The target was a GntR family transcriptional regulator from Gammaproteobacteria.

Target sequence: MTNLTITQIEEKLCAIIADVKRIASNDVSLNANDDFINKYHLTSMDAVSLSVRISEDFGFGFGQEAEDIDGLASFGSLTQLIQKRVA

Starting binder sequence: NNKKKSSSKSGEKASKKEKKFYNNLVKLAVLFVKYFLKRESGVKVSKKDIKKFKKELEKRVDKLMEQPGVTIEDVLDVLEEVKDEFAEKILQ

Predicted structure:
């Protein structure tokens, strides 16, 4: 089966963010410390869409655990949360 | 082959799964609207106001689901409408 690397998670996340904001995937550039919500002007409904896409693409219920909201602090915290939640 | 494959079975399962999925969207909307209001405006929304918001979301989504052919985009549009109404009241 598939063991996702941090780089693979990052690539999938950038693609999801691009899709949610309807911009090209190669126009999304994020480093671990980036506040992706501010950088790409995500709204609350964008976050709902993002949660659905994360849940679908990574196979867990993003938003179901209290700690999930803490993952939104930065691109890196979200990547790490996803890595922890995918077994 | 599953013996529960009657003509209405798949439609019924899809409806139950759709309802669960849309209830989850309501929960996510409540979570993120609360988070974004605090993050963007410094507003801490009271538990009473959150309950009212959730009830209004549920009501509007339930009403929408009475129609056939409802898509996720239809539901997201309703969530955004209710969120805009709620945010306007909270920030006024």
């Amino acid at each position: 089966m598939t063991n996702l690397t941090i780089t693979q998670i990052e690539e999938k996340l950038c693609a999801i963010i691009a899709d949610v904001k309807r911009i090209a995937s190669n126009d999304v550039s994020l480093n671990a410390n980036d506040d992706f919500i501010n950088k790409y002007h995500l709204t609350s409904m964008d976050a709902v869409s993002l949660s659905v896409r994360i849940s679908e693409d990574f196979g867990f219920g993003f938003g179901q655990e209290a700690e999930d909201i803490d993952g939104l602090a930065s691109f890196g915290s979200l990547t790490q949360l996803i890595q922890k939640r995918v077994a | 082959n599953n013996k529960k494959k009657s003509s209405s079975k798949s439609g019924e399962k899809a409806s139950k799964k759709e309802k669960k999925f849309y209830n989850n969207l309501v929960k996510l909307a409540v979570l993120f609207v609360k988070y974004f209001l605090k993050r963007e405006s410094g507003v801490k929304v009271s538990k009473k106001d959150i309950k009212k918001f959730k009830k209004e979301l549920e009501k509007r989504v339930d009403k929408l689901m009475e129609q056939p052919g409802v898509t996720i985009e239809d539901v997201l549009d309703v969530l955004e409408e209710v969120k805009d109404e709620f945010a306007e009241k909270i920030l006024q």

All structures, and all gains, losses and ties in binding, were computational estimates rather than measurements.

Trial 1 mutated the binder's Asn24 to Ser, Leu28 to Asp, Leu31 to Lys and Arg39 to Phe, all in helix 1. On the target, Asn24 had grazed Gln64, Leu28 had rested on Val48, Ser51 and Gly63, and Leu31 on Ile69. Arg39 had formed a salt bridge with Asp35, hydrogen-bonded to Asn38 and touched Ile37. The predicted effect on binding was severely detrimental, so the starting design remained the incumbent, the best so far. No reliable complex emerged. Placing a carboxylate beside the target's Val48 and losing the salt bridge were both plausible costs.

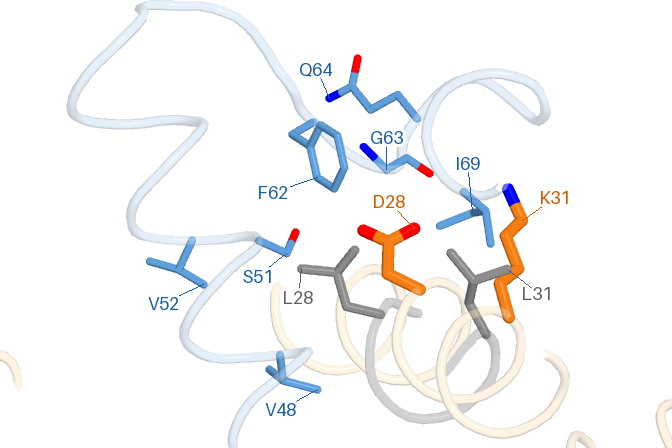
Leu28 to Asp and Leu31 to Lys, with old side chains in gray, new ones in orange and target residues, including Val48, Ser51, Gly63 and Ile69, in blue. The close-ups each come from a single predicted structure, whose polar contacts are dashed; only those that persist from model to model count as bonds in the text.

Trial 2 changed Phe21 to Val, Asn24 to Gln, Leu28 to Gly and Phe36 to Val. Phe21 had covered the target's Val52, and Phe36 had nestled among its Ile37, Leu42, Thr43, Ser44 and Ala47. Under these mutations, predicted binding was far worse. The binder's placement was uncertain, probably because shrinking several hydrophobic side chains left too little surface to bury.

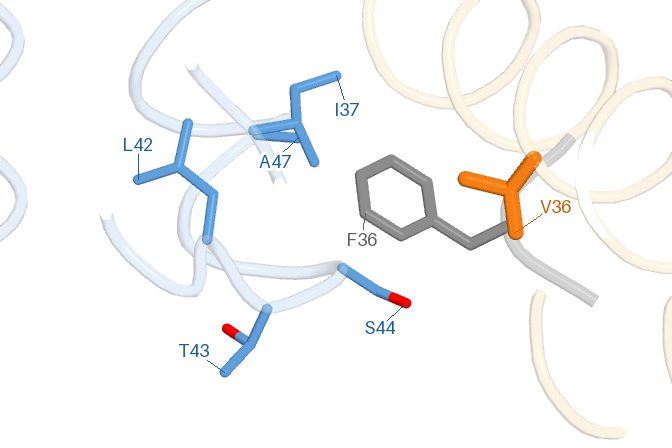
Phe36 to Val beside the target's Ile37, Leu42, Thr43, Ser44 and Ala47.

Trial 3 combined Leu28 to Thr, Phe32 to Leu, Arg39 to Asp and, in helix 3, Leu76 to Ile. Phe32 had spanned the target's Ser44, Ala47, Val48, Ser51, Ile69 and Leu72, while Leu76 had only brushed its Val48 and Ser49. This binder underperformed the incumbent in predicted binding. Thr28 hydrogen-bonded to the backbone of the target's Phe62 but left Val48, and Leu32 kept only Ala47, Val48 and Ile69. Ile76 remained peripheral, and Asp39 held no steady contact. Replacing a salt bridge with like charges may have outweighed the new hydrogen bond.

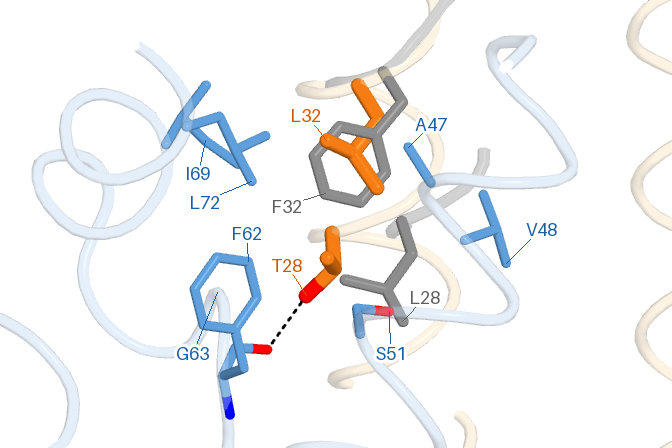
Phe32 to Leu and Leu28 to Thr near the target's Val48, Ser51, Phe62 and Ile69.

Trial 4 introduced Val33 to His, Phe36 to Leu, Leu76 to His and Lys83 to Tyr. Val33 had skimmed the target's Ser44 and Met45, and Lys83 had lain against that methionine. The modelled effect on binding was strongly unfavorable, and no dependable pose was found. Leucine kept position 36 hydrophobic but may not have filled the space of a ring, although the polar histidines could also have contributed.

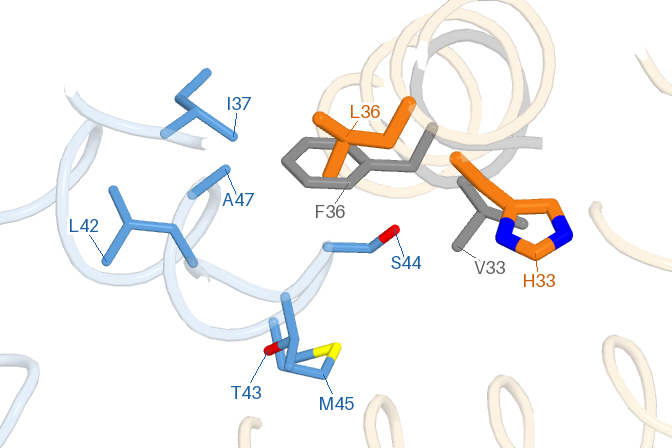
Phe36 to Leu and Val33 to His near the target's Ile37, Ser44, Met45 and Ala47.

Trial 5 mutated Phe21 to Val, Leu28 to Val, Phe32 to Ser and Phe36 to Gln, along the face of helix 1 that met the target from Val52 to Ile37. Binding was predicted to be much worse, with no trustworthy docking. Serine and glutamine probably made poor partners for nonpolar target residues such as Val48 and Ile37.

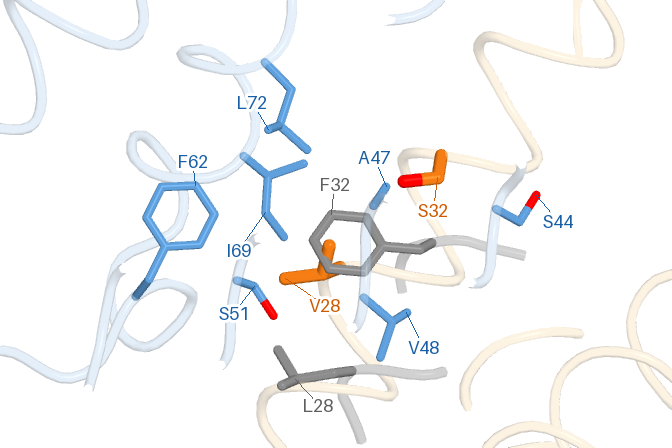
Phe32 to Ser and Leu28 to Val near the target's Ala47, Val48, Ser51 and Ile69.

Trial 6 changed Ala29 to Ile, Tyr35 to Lys, Phe36 to Thr and Glu40 to Leu. Tyr35 had leaned on the target's Ile69 and Leu72, whereas Ala29 had just reached its Met45 and Val48, and Glu40 its Leu42. The variant fell far short of the incumbent in computed binding. Its pose was unresolved, suggesting that extra hydrophobic bulk at marginal positions could not replace the neighboring aromatic rings.

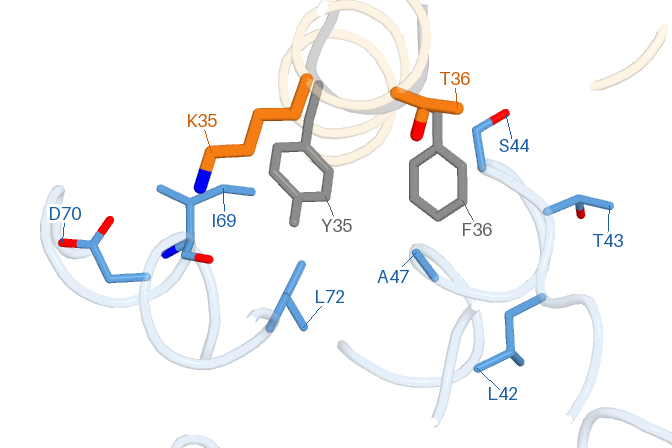
Phe36 to Thr and Tyr35 to Lys, overlaid on the incumbent's pose, near the target's Leu42, Ala47, Ile69 and Leu72.

Trial 7 brought together Phe21 to His, Phe32 to Leu, Tyr35 to Trp and Leu79 to Arg. The aromatic residues had covered the target's Val52, Val48 and Ile69, among others, while Leu79 had scarcely met its Met45. The expected effect on binding was heavily detrimental, and the complex could not be placed reliably. His21 and Arg79 brought polar groups toward nonpolar partners, and Trp35 may have been too bulky.

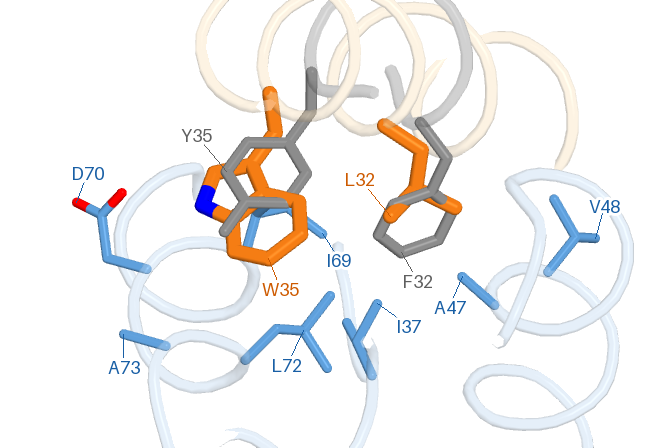
Phe32 to Leu and Tyr35 to Trp near the target's Val48, Ile69, Leu72 and Ala73.

Trial 8 mutated Leu28 to Glu, Glu40 to Tyr, Leu76 to Phe and Leu79 to Val. Of these, only Leu28, over the target's Val48, Ser51 and Gly63, had made firm contact. With these mutations, modelled binding was far worse. Even so, Glu28 hydrogen-bonded to the target's Ser51 and Tyr40 to its Asp35, Phe76 met its Met45, Val48 and Ser49, and Val79 its Met45. The binder's Arg39 left the target's Ile37 and reached the backbone of its Leu72 and Ala73. The gains did not explain the result, though stripping water from Glu28 may have been costly.

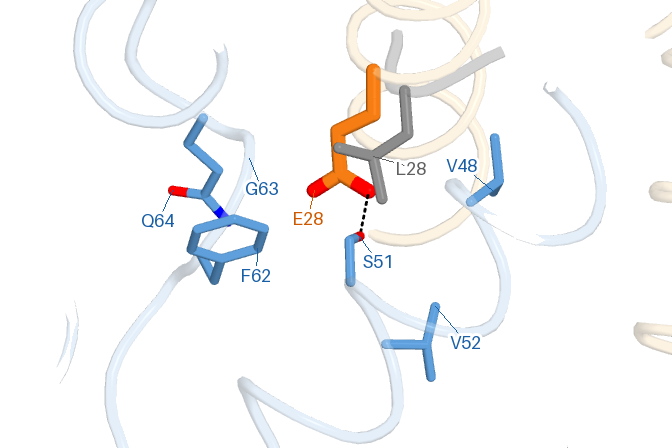
Leu28 to Glu near the target's Val48, Ser51 and Gly63.

Trial 9 combined Asn24 to Pro, Leu28 to Ile, Phe36 to Val and Glu80 to Thr. Besides the helix 1 contacts already described, this involved the packing of Glu80 against the target's Met45. The binder was predicted to trail the incumbent badly, and had no credible pose. Proline cannot donate a backbone hydrogen bond and may have bent helix 1, which had also lost its ring at position 36.

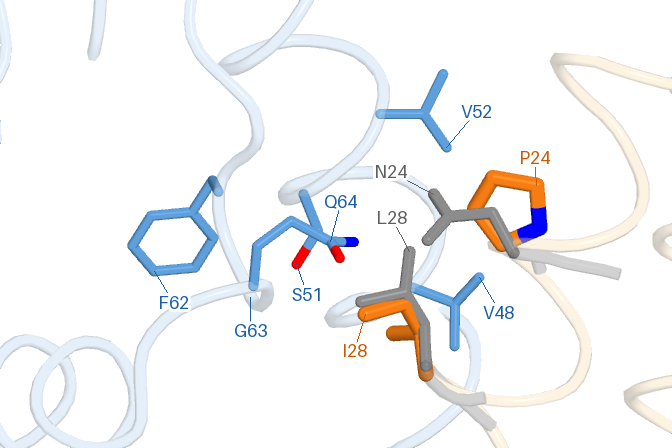
Leu28 to Ile and Asn24 to Pro, overlaid on the incumbent's pose, near the target's Val48, Ser51, Gly63 and Gln64.

Trial 10 changed Glu12 to Lys, Leu31 to Arg, Tyr35 to Phe and Ile72 to Leu. The binder's Glu12, in a loop, and Ile72, in helix 3, had lacked steady contacts, while Leu31 and Tyr35 had shared the target's Ile69. The computed effect on binding was unfavorable. Arg31 kept Ile69 and hydrogen-bonded to the backbone of the target's Gly63, and the new leucine grazed its Val52. However, Phe35 lost the target's Leu72 and Leu28 lost its Val48, and this thinner packing may have been the cost.

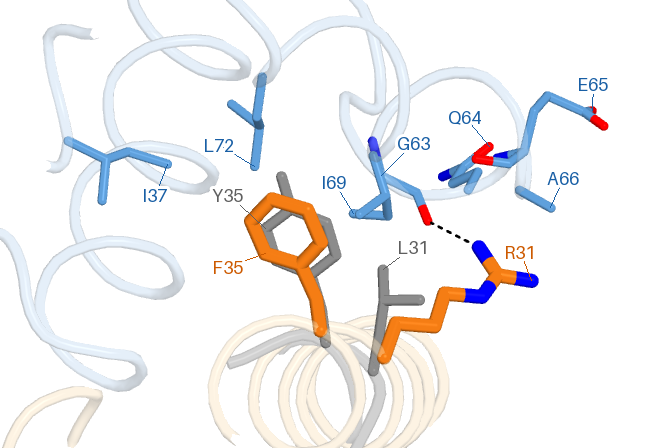
Leu31 to Arg and Tyr35 to Phe near the target's Gly63, Ile69 and Leu72.

Trial 11 introduced Val30 to Pro, Tyr35 to Phe, Glu40 to Asp and Glu88 to Ala. Val30 and Glu88 had had no lasting target contact and Glu40 very little, leaving Tyr35 as the main contact altered. Predicted binding was much worse, and the pose was indeterminate. Phe35 had still allowed docking in trial 10, so a proline in the middle of the binding helix was the likelier cause.

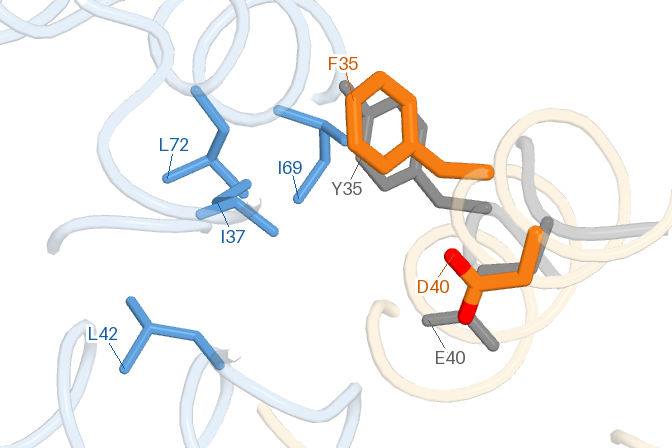
Tyr35 to Phe and Glu40 to Asp near the target's Ile37, Leu42, Ile69 and Leu72.

Trial 12 mutated Phe21 to Gly, Phe36 to Leu, Arg39 to Tyr and Glu80 to Ala, which had touched the target's Val52, Ala47, Asp35 and Met45 respectively, among other residues. This variant greatly underperformed the incumbent in modelled binding and settled into no convincing pose. Losing hydrophobic cover at both ends of the helix 1 contact, along with the salt bridge, probably left too little to anchor it.

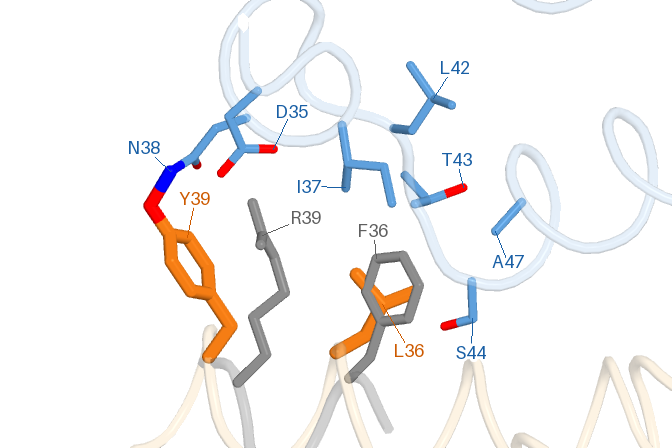
Phe36 to Leu and Arg39 to Tyr near the target's Asp35, Ile37, Asn38 and Ala47.

Trial 13 changed Asn2 to Ser, Lys4 to Leu, Phe32 to Leu and Ile72 to Phe. Only Phe32, lying between the target's Val48 and Ile69, had made steady contact. The predicted effect on binding was favorable, and this design became the incumbent, carrying all four mutations forward. Ser2 and Leu4 stayed clear of the target, and Leu32 retained its Ala47, Val48 and Ile69. The binder's Phe72 now reached the target's Val52, and Leu76 settled onto its Val48. Leu32 had also appeared in the weaker predictions of trials 3 and 7, so the added helix 3 packing was a plausible, though not isolated, source of the gain.

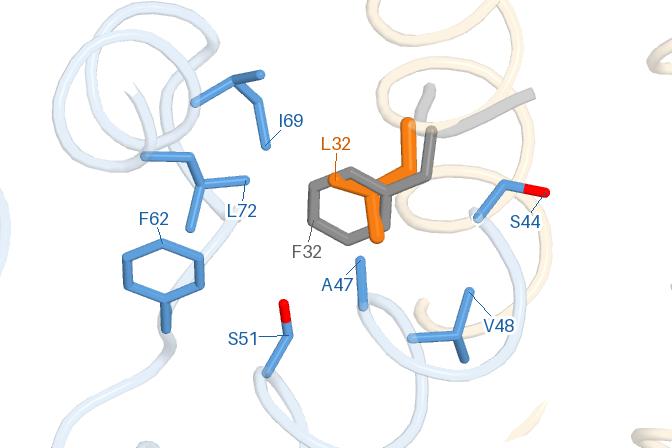
Phe32 to Leu near the target's Ala47, Val48, Ser51 and Ile69.

Trial 14 mutated the binder's Leu31 to Lys, Lys44 to Asp, Glu80 to Lys and Lys83 to Glu. In the new incumbent, Leu31 had touched the target's Ala66 and Ile69, Glu80 had rested on its Met45, and Lys83 had brushed its Ser44 and Met45. Lys44, in a loop, had had no steady partner. Under these mutations, computed binding was better, and all four passed into the next incumbent. Lys31 kept Ile69 while hydrogen-bonding to the backbone of the target's Gly63, a pairing suited to its nonpolar stem and charged tip. Lys80 stayed on the target's Met45, Glu83 hydrogen-bonded to its Ser44, and Asp44 remained free. Adding polar bonds while keeping most of the packing probably helped, and suggested that Lys31 had not been the main problem in trial 1.

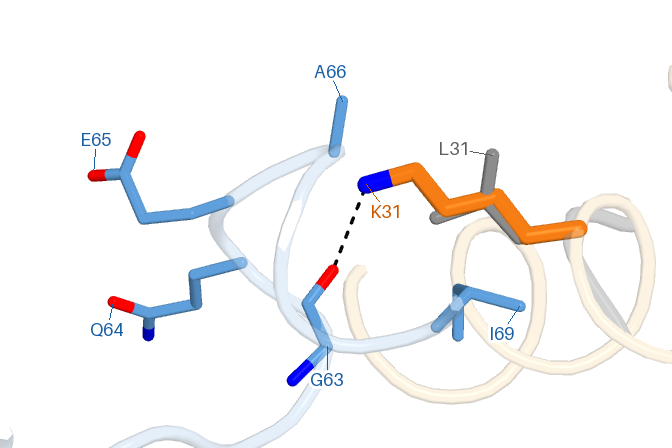
Leu31 to Lys near the target's Gly63, Ala66 and Ile69.

Trial 15 combined Lys3 to Arg, Leu4 to Val, Leu32 to Tyr and Phe72 to Pro. Lys3 had skimmed the target's Arg53 and Glu56, Leu4 had been free, Leu32 had sat on its Ala47, Val48 and Ile69, and Phe72 on its Val52. The binder was predicted to bind less well than the incumbent. Tyr32 added the target's Ser44 and Leu72 and a hydrogen bond to its Ser51, but Pro72 made no steady contact and Leu76 left the target's Val48. Weakened support from helix 3 was a likely reason.

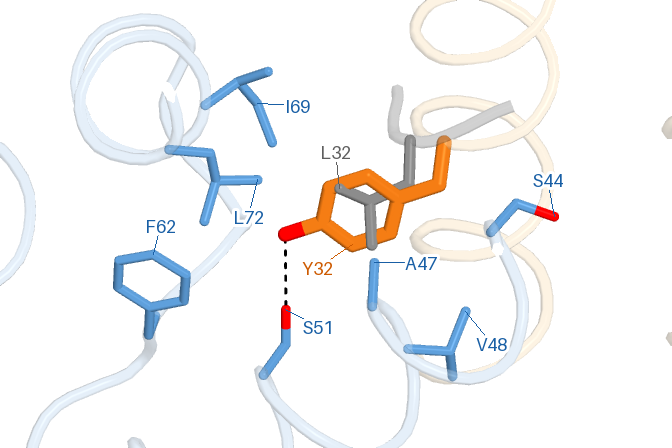
Leu32 to Tyr near the target's Ser44, Val48, Ser51 and Leu72.

Trial 16 changed Leu25 to Val, Phe36 to Asp, Phe72 to Asp and Leu76 to Val. Both leucines had flanked the target's Val48, Phe36 had covered its Ile37, Thr43, Ser44 and Ala47, and Phe72 its Val52. The modelled effect on binding was severely detrimental, with no reliable complex. The aspartates put charge where rings had met largely nonpolar surface, and the shorter valines may have fallen short of Val48.

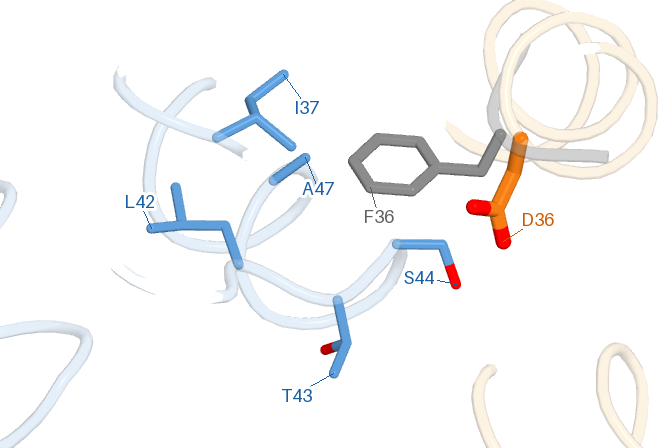
Phe36 to Asp, overlaid on the incumbent's pose, near the target's Ile37, Thr43, Ser44 and Ala47.

Trial 17 introduced Lys5 to His, Leu25 to Phe, Leu32 to Tyr and Leu79 to Ser. Lys5 had lacked steady contacts, Leu25 and Leu32 had shared the target's Val48, and Leu79 had lain on its Met45. Expected binding was worse. Phe25 and Ser79 kept their partners, and Tyr32 again hydrogen-bonded to the target's Ser51. However, Lys31 lost the target's Ile69, Tyr35 its Leu72 and Leu76 its Val48. That last loss occurred in both Tyr32 variants, hinting that the larger ring displaced neighboring packing.

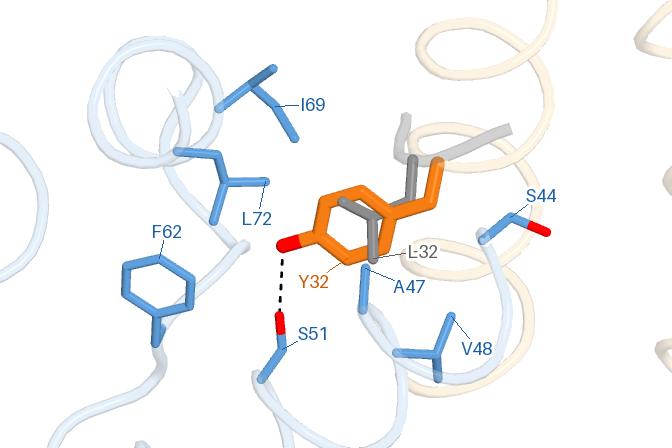
Leu32 to Tyr near the target's Ala47, Val48, Ser51 and Ile69.

The best design overall was that of trial 14, which combined its own mutations with those of trial 13. It had a confidently modelled interface and better predicted binding than the start.

Final binder sequence: NSKLKSSSKSGEKASKKEKKFYNNLVKLAVKLVKYFLKRESGVDVSKKDIKKFKKELEKRVDKLMEQPGVTFEDVLDVLKEVEDEFAEKILQ

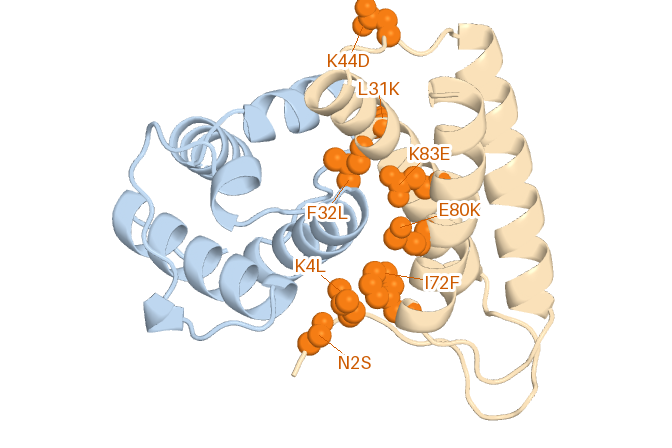
The final complex, with the target in pale blue, the binder in pale orange and side chains that differ from the start as orange spheres.

Overall, the predictions favored hydrophobic cover from two binder helices. In helix 1, this meant Phe21 on the target's Val52, Leu25 and Leu32 on its Val48, Leu28 on its Ser51, Tyr35 on its Ile69 and Leu72, and Phe36 between its Ile37 and Ala47. In helix 3, it meant Phe72 on the target's Val52, Leu76 on its Val48, and Leu79 and the stem of Lys80 on its Met45. Around this patch, they favored long polar side chains: Arg39 paired with the target's Asp35, Lys31 with its Gly63 backbone and Glu83 with its Ser44.

The predictions disfavored small or charged replacements within the hydrophobic patch, prolines in either helix, and new hydrogen bonds gained at the expense of packing. Every variant that replaced Phe21, Leu28, Tyr35, Phe36 or Arg39 had weaker predicted binding, always by a large margin for Phe21 and Phe36, although no mutation was tested alone.